User: My target is the DNA-binding protein from Alcanivorax, and my binder is a nanobody.
Target sequence: MALLLKGNVLGYKKVARTNNKTGEVIEQHYVGIQVPKENGYDGEAITYDIRISKQLFSEGLAAHYEKFKGQEVYVPVFPSVWKGEKSAGINWFFSGDGKPKGVKA
Starting binder sequence: QVQLQESGGGLVQPGGSLRLSCAASGSIMWTPNAGWYRQAPGKQREPVAISLVMTKQLYAEPVKGRFTISRDNAQNKVYLQMNSLKPEDTAVYYCWLLKEIEFNDSWGQGTQVTVSS

Structure prediction before any mutation:
């Protein structure tokens, strides 16, 4: 089951990260979703980076979302809690096929 | 670590409403994420609604428009208002908090919601 995140599609980005234990460079793929900031100034927003799995990337999800750049959509997401030594947080992933839902003109 | 206790579950007819309450043993003012998950018999626990401190609440598609999550930081409570209940909503509902700075999440013990004629 997926949560629905409503926001404006900013587009795709790639981030290269190095695993400190192995030295391996891992490419991570994201779509940025911009959501209005609660109690912010007019036009102020928060960006959520929604991670594209390797499988969904190979299926073309990044290119699919580029077609919606600048549009407000519902994005199917799944939260994954990460826990570090001194903090914790949420990584947001695309859920299911990742395609936007509830799109209206 | 914050302790959580749910209340407000019960038996209700289809179309009815329930309000779940989650009492926290400590302050939730600085808790960026609070939410409700549910687990139906034979299924995995799934997110239902999550409240984020600086943005809108997120809802699972089957409950969007029917359920509303809210918070009362002064009383250290999280609520789930459930309207237009359906038999498919039958599950144990769990309160959830994530304190990023304390590097742990917390779960309640669950409250049963049964939607049946």
């Amino acid at each position: 089951m997926a949560l629905l995140l409503k926001g404006n599609v900013l587009g795709y980005k790639k981030v290269a990260r190095t695993n400190n234990k192995t030295g391996e460079v891992i490419e991570q793929h994201y779509v940025g979703i911009q959501v209005p900031k609660e109690n912010g100034y007019d036009g102020e927003a928060i960006t959520y980076d929604i991670r594209i799995s390797k499988q969904l990337f190979s299926e073309g999800l990044a290119a699919h979302y580029e077609k919606f750049k600048g549009q407000e959509v519902y994005v199917p997401v799944f939260p994954s809690v990460w826990k570090g030594e001194k903090s914790a947080g949420i990584n947001w992933f695309f859920s299911g096929d990742g395609k936007p839902k509830g799109v209206k003109a | 670590q914050v302790q959580l206790q749910e209340s407000g579950g019960g038996l209700v007819q289809p179309g009815g409403s329930l309000r779940l309450s989650c009492a926290a043993s400590g302050s939730i003012m600085w808790t960026p994420n609070a939410g409700w998950y549910r687990q139906a018999p034979g299924k995995q626990r799934e997110p239902v609604a999550i409240s984020l401190v600086m943005t809108k609440q997120l809802y699972a598609e089957p409950v969007k428009g029917r359920f509303t999550i809210s918070r009362d930081n002064a009383q250290n409570k999280v609520y789930l208002q459930m309207n237009s209940l359906k038999p498919e909503d039958t599950a144990v509902y769990y309160c959830w908090l994530l304190k990023e700075i304390e590097f742990n999440d917390s779960w309640g013990q669950g409250t049963q919601v049964t939607v049946s004629s």
How does the starting design sit, before I swap anything?

Advisor: Nothing here comes from the bench: the structures, and every effect on binding, are a model's predictions. Numbering simply runs along each chain. In the modelled complex, the binder's second loop and the framework beside it cover one side of the site. Leu58 lies against the target's Leu3, Leu5 and Trp92, Ile50 against its Leu3, and Thr55 against its Tyr48, while Tyr59 pairs backbone to backbone with its Leu4. Glu61 forms a salt bridge with the target's Lys101. On the other side, the binder's Asn33 and Leu98 meet the target's Ile90, Phe103 rests on its Lys86 and Ser87, and Asp105 forms a salt bridge with its Lys83.

User: First step: Asn33 to Phe together with Leu58 to Tyr. What happens?

Advisor: The pair is predicted to be strongly deleterious, so the starting design remains the best design so far. Asn33 sits on the target's Ile90, and Leu58 on its Leu3, Leu5 and Trp92. With both swaps, the model can't place the binder reliably. Tyrosine is bulkier and more polar than leucine, which may suit that greasy pocket poorly, but the two swaps can't be separated here.

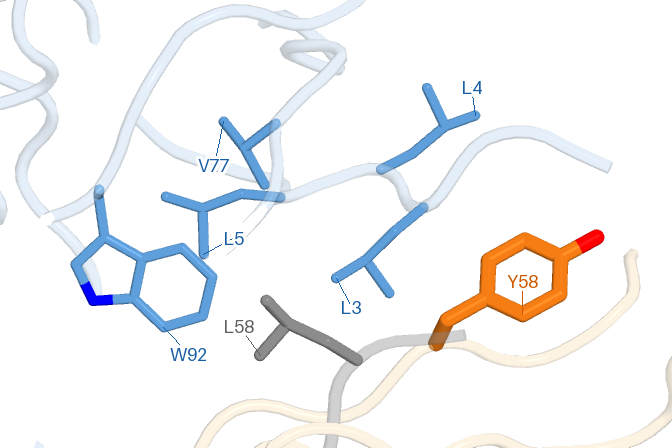
Leu58 to Tyr near the target's Leu3, Leu5 and Trp92, with the old side chain in gray, the new one in orange and the target's residues in blue. Throughout, dashed lines are the polar contacts of just the one model drawn; a bond that most other predictions lack is treated as absent in the text.

User: Now Asn33 to Tyr, with Phe103 to Lys. Does that pair do anything?

Advisor: Predicted affinity increases, and both swaps are carried forward. Where Asn33 met only the target's Ile90, Tyr33 reaches both Ile90 and Trp92. Phe103 had rested on the target's Lys86 and Ser87; Lys103 stays on Lys86, and its side chain hydrogen-bonds to the backbone of Glu85. A plausible reason is that an aromatic ring suits Ile90 and Trp92 better than a short polar side chain does, though the lysine may deserve some or all of the credit.

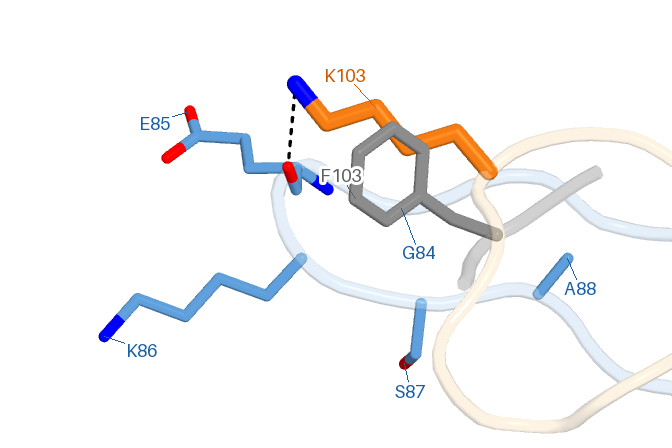
Phe103 to Lys beside the target's Glu85, Lys86 and Ser87.

User: Next, Leu98 to Asp, alone.

Advisor: This one is expected to reduce affinity severely, and the best design so far is unchanged. Leu98 rests on the target's Gly89 and Ile90. With Asp98, the modelled complex no longer holds a dependable arrangement. The likely problem is a negative charge placed where an oily side chain had been meeting an oily isoleucine.

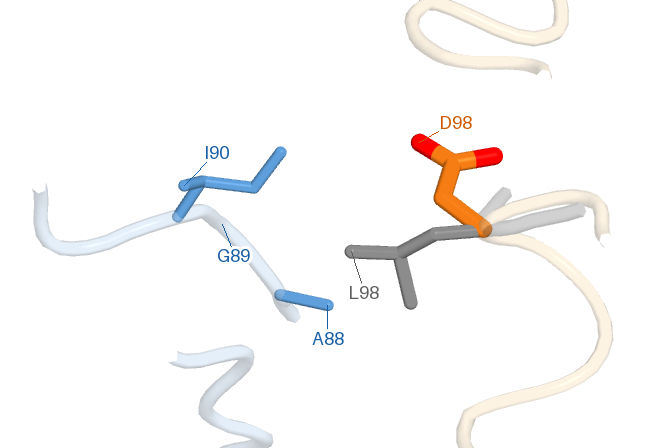
Leu98 to Asp at the target's Gly89 and Ile90.

User: What about Leu52 to Arg plus Asp105 to Gly?

Advisor: A large predicted loss of affinity, so neither swap is kept. In the best design so far, Leu52 only grazes the target's Tyr48 and Trp92, and Asp105 only grazes its Val81. The double variant yields no trustworthy placement. Arginine brings charge and bulk to a spot beside aromatic rings, while glycine removes an acid near the target's Lys83; either could contribute, and this step can't say which.

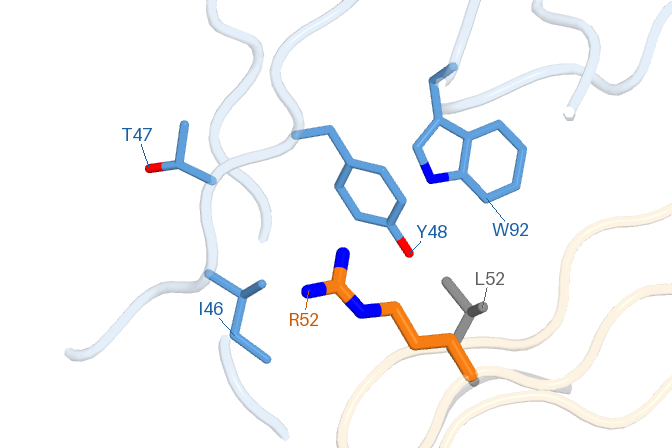
Leu52 to Arg near the target's Tyr48 and Trp92.

User: Then Glu100 to Phe?

Advisor: It is predicted to be neutral, and the best design so far keeps Glu100. The glutamate has only light contact with the target's Ser87 and Ala88, and the phenylalanine touches the same two residues just as lightly. A side chain that leans so little on the target probably has little to lose or gain.

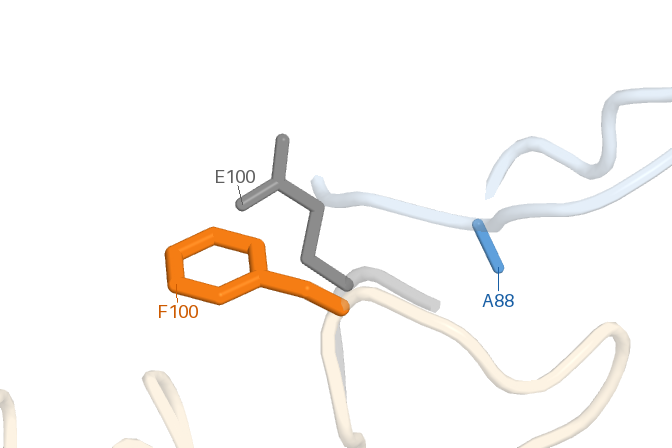
Glu100 to Phe beside the target's Ala88.

User: Leu98 to Glu, along with Lys103 to Arg?

Advisor: Together they are predicted to be strongly deleterious, and neither is adopted. Leu98 gives up its place on the target's Gly89 and Ile90, and Lys103 its bond to the backbone of Glu85; the model offers no reliable replacement for either. Glutamate, like the aspartate tried earlier, puts a charge where leucine was buried against Ile90, which is the likelier fault. Arginine keeps the positive charge, so its own effect stays unknown.

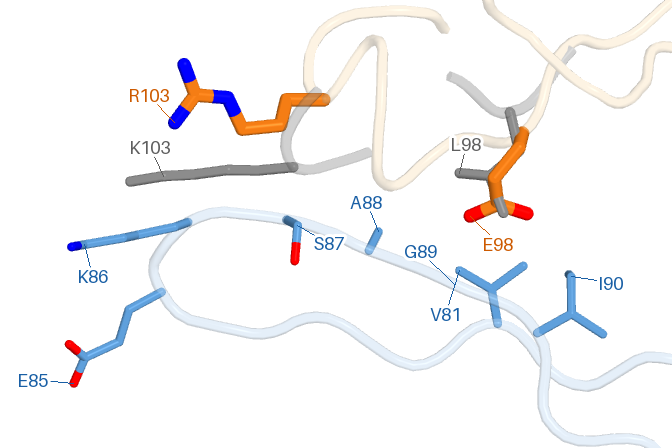
Leu98 to Glu and Lys103 to Arg, laid onto the earlier pose, near the target's Glu85, Lys86, Gly89 and Ile90.

User: Next are Ile50 to Val and Leu58 to Tyr.

Advisor: Predicted affinity decreases sharply, and the best design so far stands. Ile50 lies on the target's Leu3 and Pro79, next to Leu58 on Leu3, Leu5 and Trp92. With both changed, the binding arrangement becomes uncertain. Valine is only slightly smaller than isoleucine, so the polar, larger tyrosine seems the more probable culprit, but no variant here tests Val50 alone.

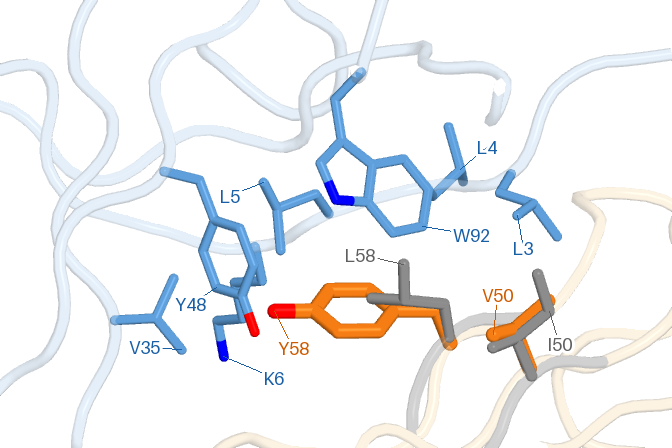
Ile50 to Val and Leu58 to Tyr, laid onto the earlier pose, near the target's Leu3, Leu5 and Trp92.

User: Tyr33 to Leu with Asp105 to Tyr?

Advisor: The pair is expected to reduce affinity by a wide margin, so both original residues stay. Tyr33 bridges the target's Ile90 and Trp92, and Asp105 skims its Val81. Neither new side chain gets a credible position. Leucine is still oily but lacks the aromatic ring, and tyrosine lacks the acid's charge; the step doesn't show which loss matters.

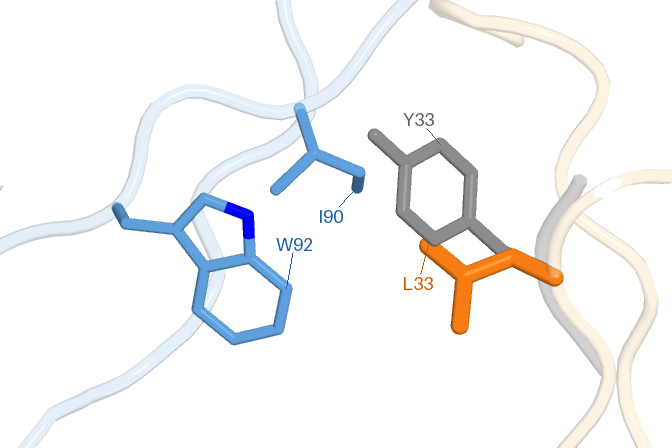
Tyr33 to Leu, laid onto the earlier pose, at the target's Ile90 and Trp92.

User: Leu98 to Ala, on its own?

Advisor: Strongly deleterious, by the prediction, and Leu98 stays. Alanine is uncharged, yet the model still loses its grip on how the binder sits. Leu98 fills space against the target's Gly89 and Ile90, and alanine is probably too small to do so. Avoiding charge is therefore not enough at this position; size appears to count too.

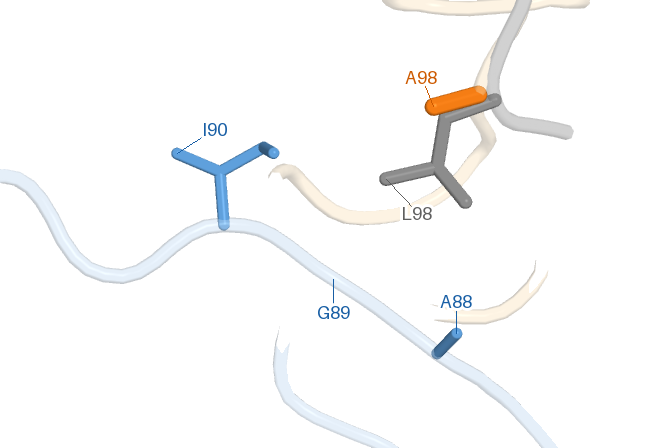
Leu98 to Ala, laid onto the earlier pose, at the target's Gly89 and Ile90.

User: Thr55 to Gly and Glu100 to Leu?

Advisor: This combination is predicted to be highly deleterious, and the best design so far doesn't change. Thr55 sits among the target's Val35, Ile46 and Tyr48 and hydrogen-bonds to Tyr48; Gly55 merely brushes Glu38. Leu100 gains a backbone bond with the target's Ala88, but the neighboring Met54 loses its backbone bond with Glu38. Glycine has no side chain to fill the space, which may explain much of the loss, though Leu100 can't be cleared.

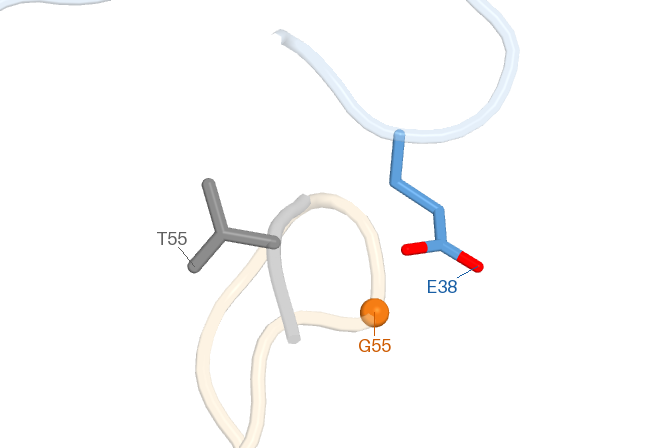
Thr55 to Gly near the target's Glu38, with the old binder laid onto the new pose.

User: Leu58 to Val, alone this time.

Advisor: Predicted affinity decreases, though less drastically than in the steps where the pose falls apart. Leu58 is retained. Val58 still rests on the target's Leu3 and Leu5 but no longer reaches Trp92. The shorter side chain probably fills the pocket less completely.

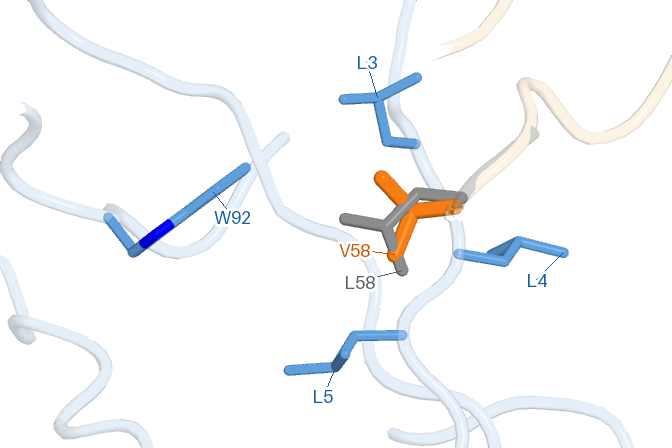
Leu58 to Val among the target's Leu3, Leu5 and Trp92.

User: And Leu58 to Phe with Tyr59 to Asn?

Advisor: A severe drop in predicted affinity, so neither goes forward. Leu58 loses its settled place on the target's Leu3, Leu5 and Trp92, and Tyr59 its backbone pairing with Leu4. Phenylalanine is oily but bulkier than leucine, so size may be the trouble at 58; the asparagine beside it could equally be to blame.

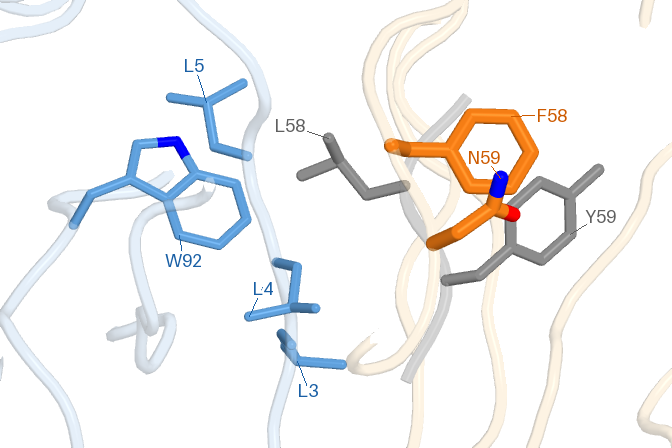
Leu58 to Phe and Tyr59 to Asn near the target's Leu3, Leu4, Leu5 and Trp92.

User: Thr55 to His, paired with Leu98 to Gly?

Advisor: Both are turned down, since the pair is predicted to be strongly deleterious. Thr55 had contacts with the target's Val35, Ile46 and Tyr48, and Leu98 with its Gly89 and Ile90; no dependable position emerges for either replacement. Gly98 removes the side chain altogether, and since alanine already falls short there, that alone could account for the result. What His55 does remains open.

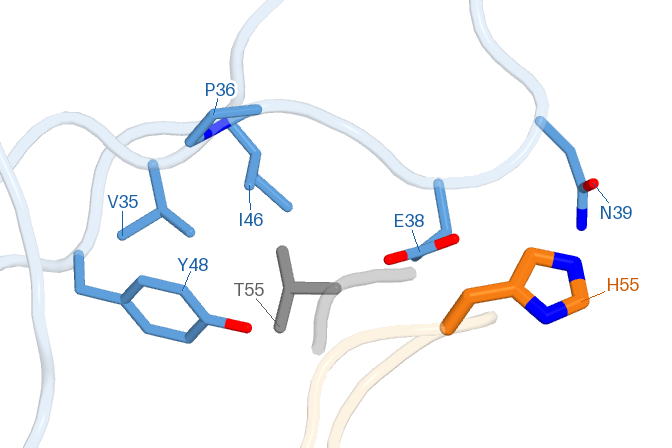
Thr55 to His, laid onto the earlier pose, near the target's Val35, Ile46 and Tyr48.

User: Tyr59 to Phe?

Advisor: It is expected to reduce affinity, and Tyr59 remains. The backbone pairing with the target's Leu4 survives, as it should when only the side chain changes. What disappears is the tyrosine's hydroxyl, but the listed contacts don't show why that matters.

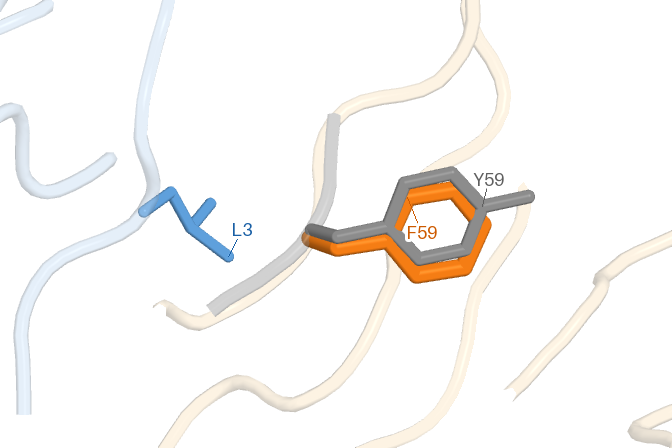
Tyr59 to Phe near the target's Leu3.

User: Tyr33 to Leu, this time by itself.

Advisor: Predicted to be strongly deleterious, so Tyr33 is kept. The tyrosine's contacts with the target's Ile90 and Trp92 give way to an unreliable arrangement. This swap is damaging without any help from position 105, and the missing aromatic ring is the likeliest reason.

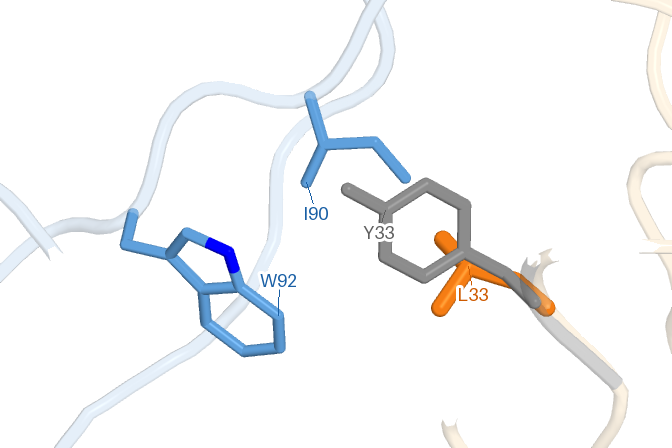
Tyr33 to Leu at the target's Ile90 and Trp92.

User: Thr55 to Ala?

Advisor: This swap is predicted to be beneficial, and Ala55 joins the best design so far. That is surprising on contacts alone: Thr55 touched the target's Val35, Ile46 and Tyr48 and hydrogen-bonded to Tyr48, whereas Ala55 keeps only the packing on Tyr48. The contacts don't explain the gain.

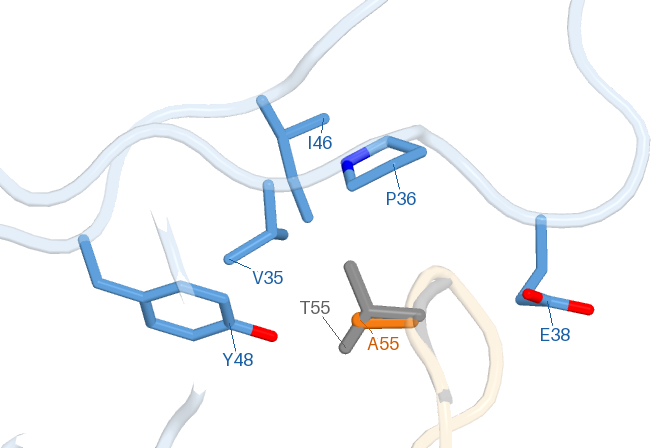
Thr55 to Ala near the target's Val35, Ile46 and Tyr48.

User: Met54 to Gly with Glu100 to Asn?

Advisor: Predicted affinity decreases, so Met54 and Glu100 stay. Gly54 preserves the backbone bond with the target's Glu38 but loses Met54's packing on Lys37. Asn100 lacks the backbone bond that Glu100 makes with Ala88, and Lys103 loses its bond to the backbone of Glu85. Leu52 packs more firmly on Tyr48 and Trp92, evidently without making up the difference. Losing methionine's bulk may hurt, but the swaps aren't separated.

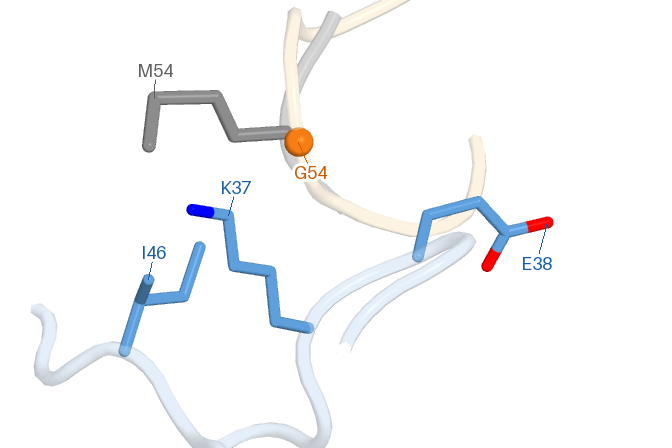
Met54 to Gly near the target's Lys37 and Glu38.

User: Val53 to Pro and Asp105 to Glu?

Advisor: Together they are expected to enhance affinity, and both are carried forward. Val53 only skimmed the target's Glu38, and Pro53 has no steady contact at all. Asp105 lightly touched Val81 and Lys83; Glu105 packs on Val81 and forms a salt bridge with Lys83. The longer acid probably reaches the lysine better, although proline's share is unknown.

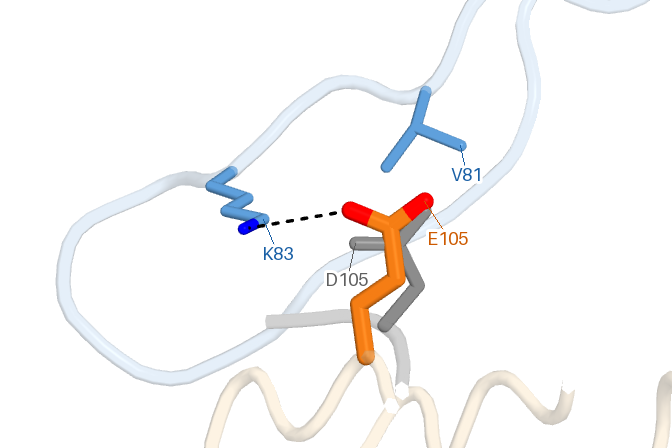
Asp105 to Glu at the target's Val81 and Lys83.

User: So where does that leave the design?

Advisor: The overall best is this latest version, carrying Asn33 to Tyr, Val53 to Pro, Thr55 to Ala, Phe103 to Lys and Asp105 to Glu. Its predicted affinity is far better than the starting design's, though whether it really binds is unknown.
Final binder sequence: QVQLQESGGGLVQPGGSLRLSCAASGSIMWTPYAGWYRQAPGKQREPVAISLPMAKQLYAEPVKGRFTISRDNAQNKVYLQMNSLKPEDTAVYYCWLLKEIEKNESWGQGTQVTVSS

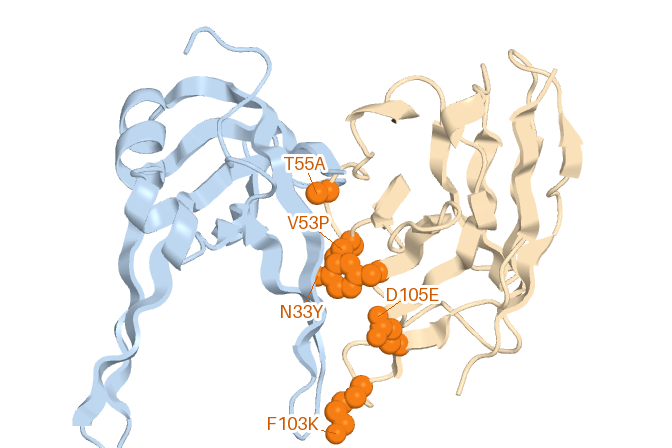
The whole final complex, with the target in pale blue, the binder in pale orange and the side chains that differ from the start as orange spheres.

User: What does this target want from a binder, then?

Advisor: The predictions favor oily side chains of the right size on its greasy patches. Leucine at 98 is the clearest case: against the target's Gly89 and Ile90, aspartate and alanine each fail alone, and glutamate and glycine fail in pairs. Leucine also suits position 58, against Leu3, Leu5 and Trp92; valine is weaker alone, while tyrosine and phenylalanine fail only in company, so they are doubtful rather than excluded.

At 33, tyrosine is favored beside Ile90 and Trp92, and leucine is a poor substitute. Phenylalanine there was tested only alongside a change at 58. Keep Tyr59 too, even though the contacts don't say why phenylalanine is worse. Position 55 favors alanine over threonine, with glycine and histidine suspect from paired steps.

Charge belongs at the edge. An acid at 105, preferably glutamate, can meet the target's Lys83, and lysine at 103 can bond to the backbone around Gly84 and Glu85; both come from paired steps, so their individual worth is uncertain. Position 100 tolerates phenylalanine in place of glutamate, so it looks like a freer place to vary. Above all, avoid putting charge at 98 or trimming the side chains that fill the greasy patches at 58 and 98.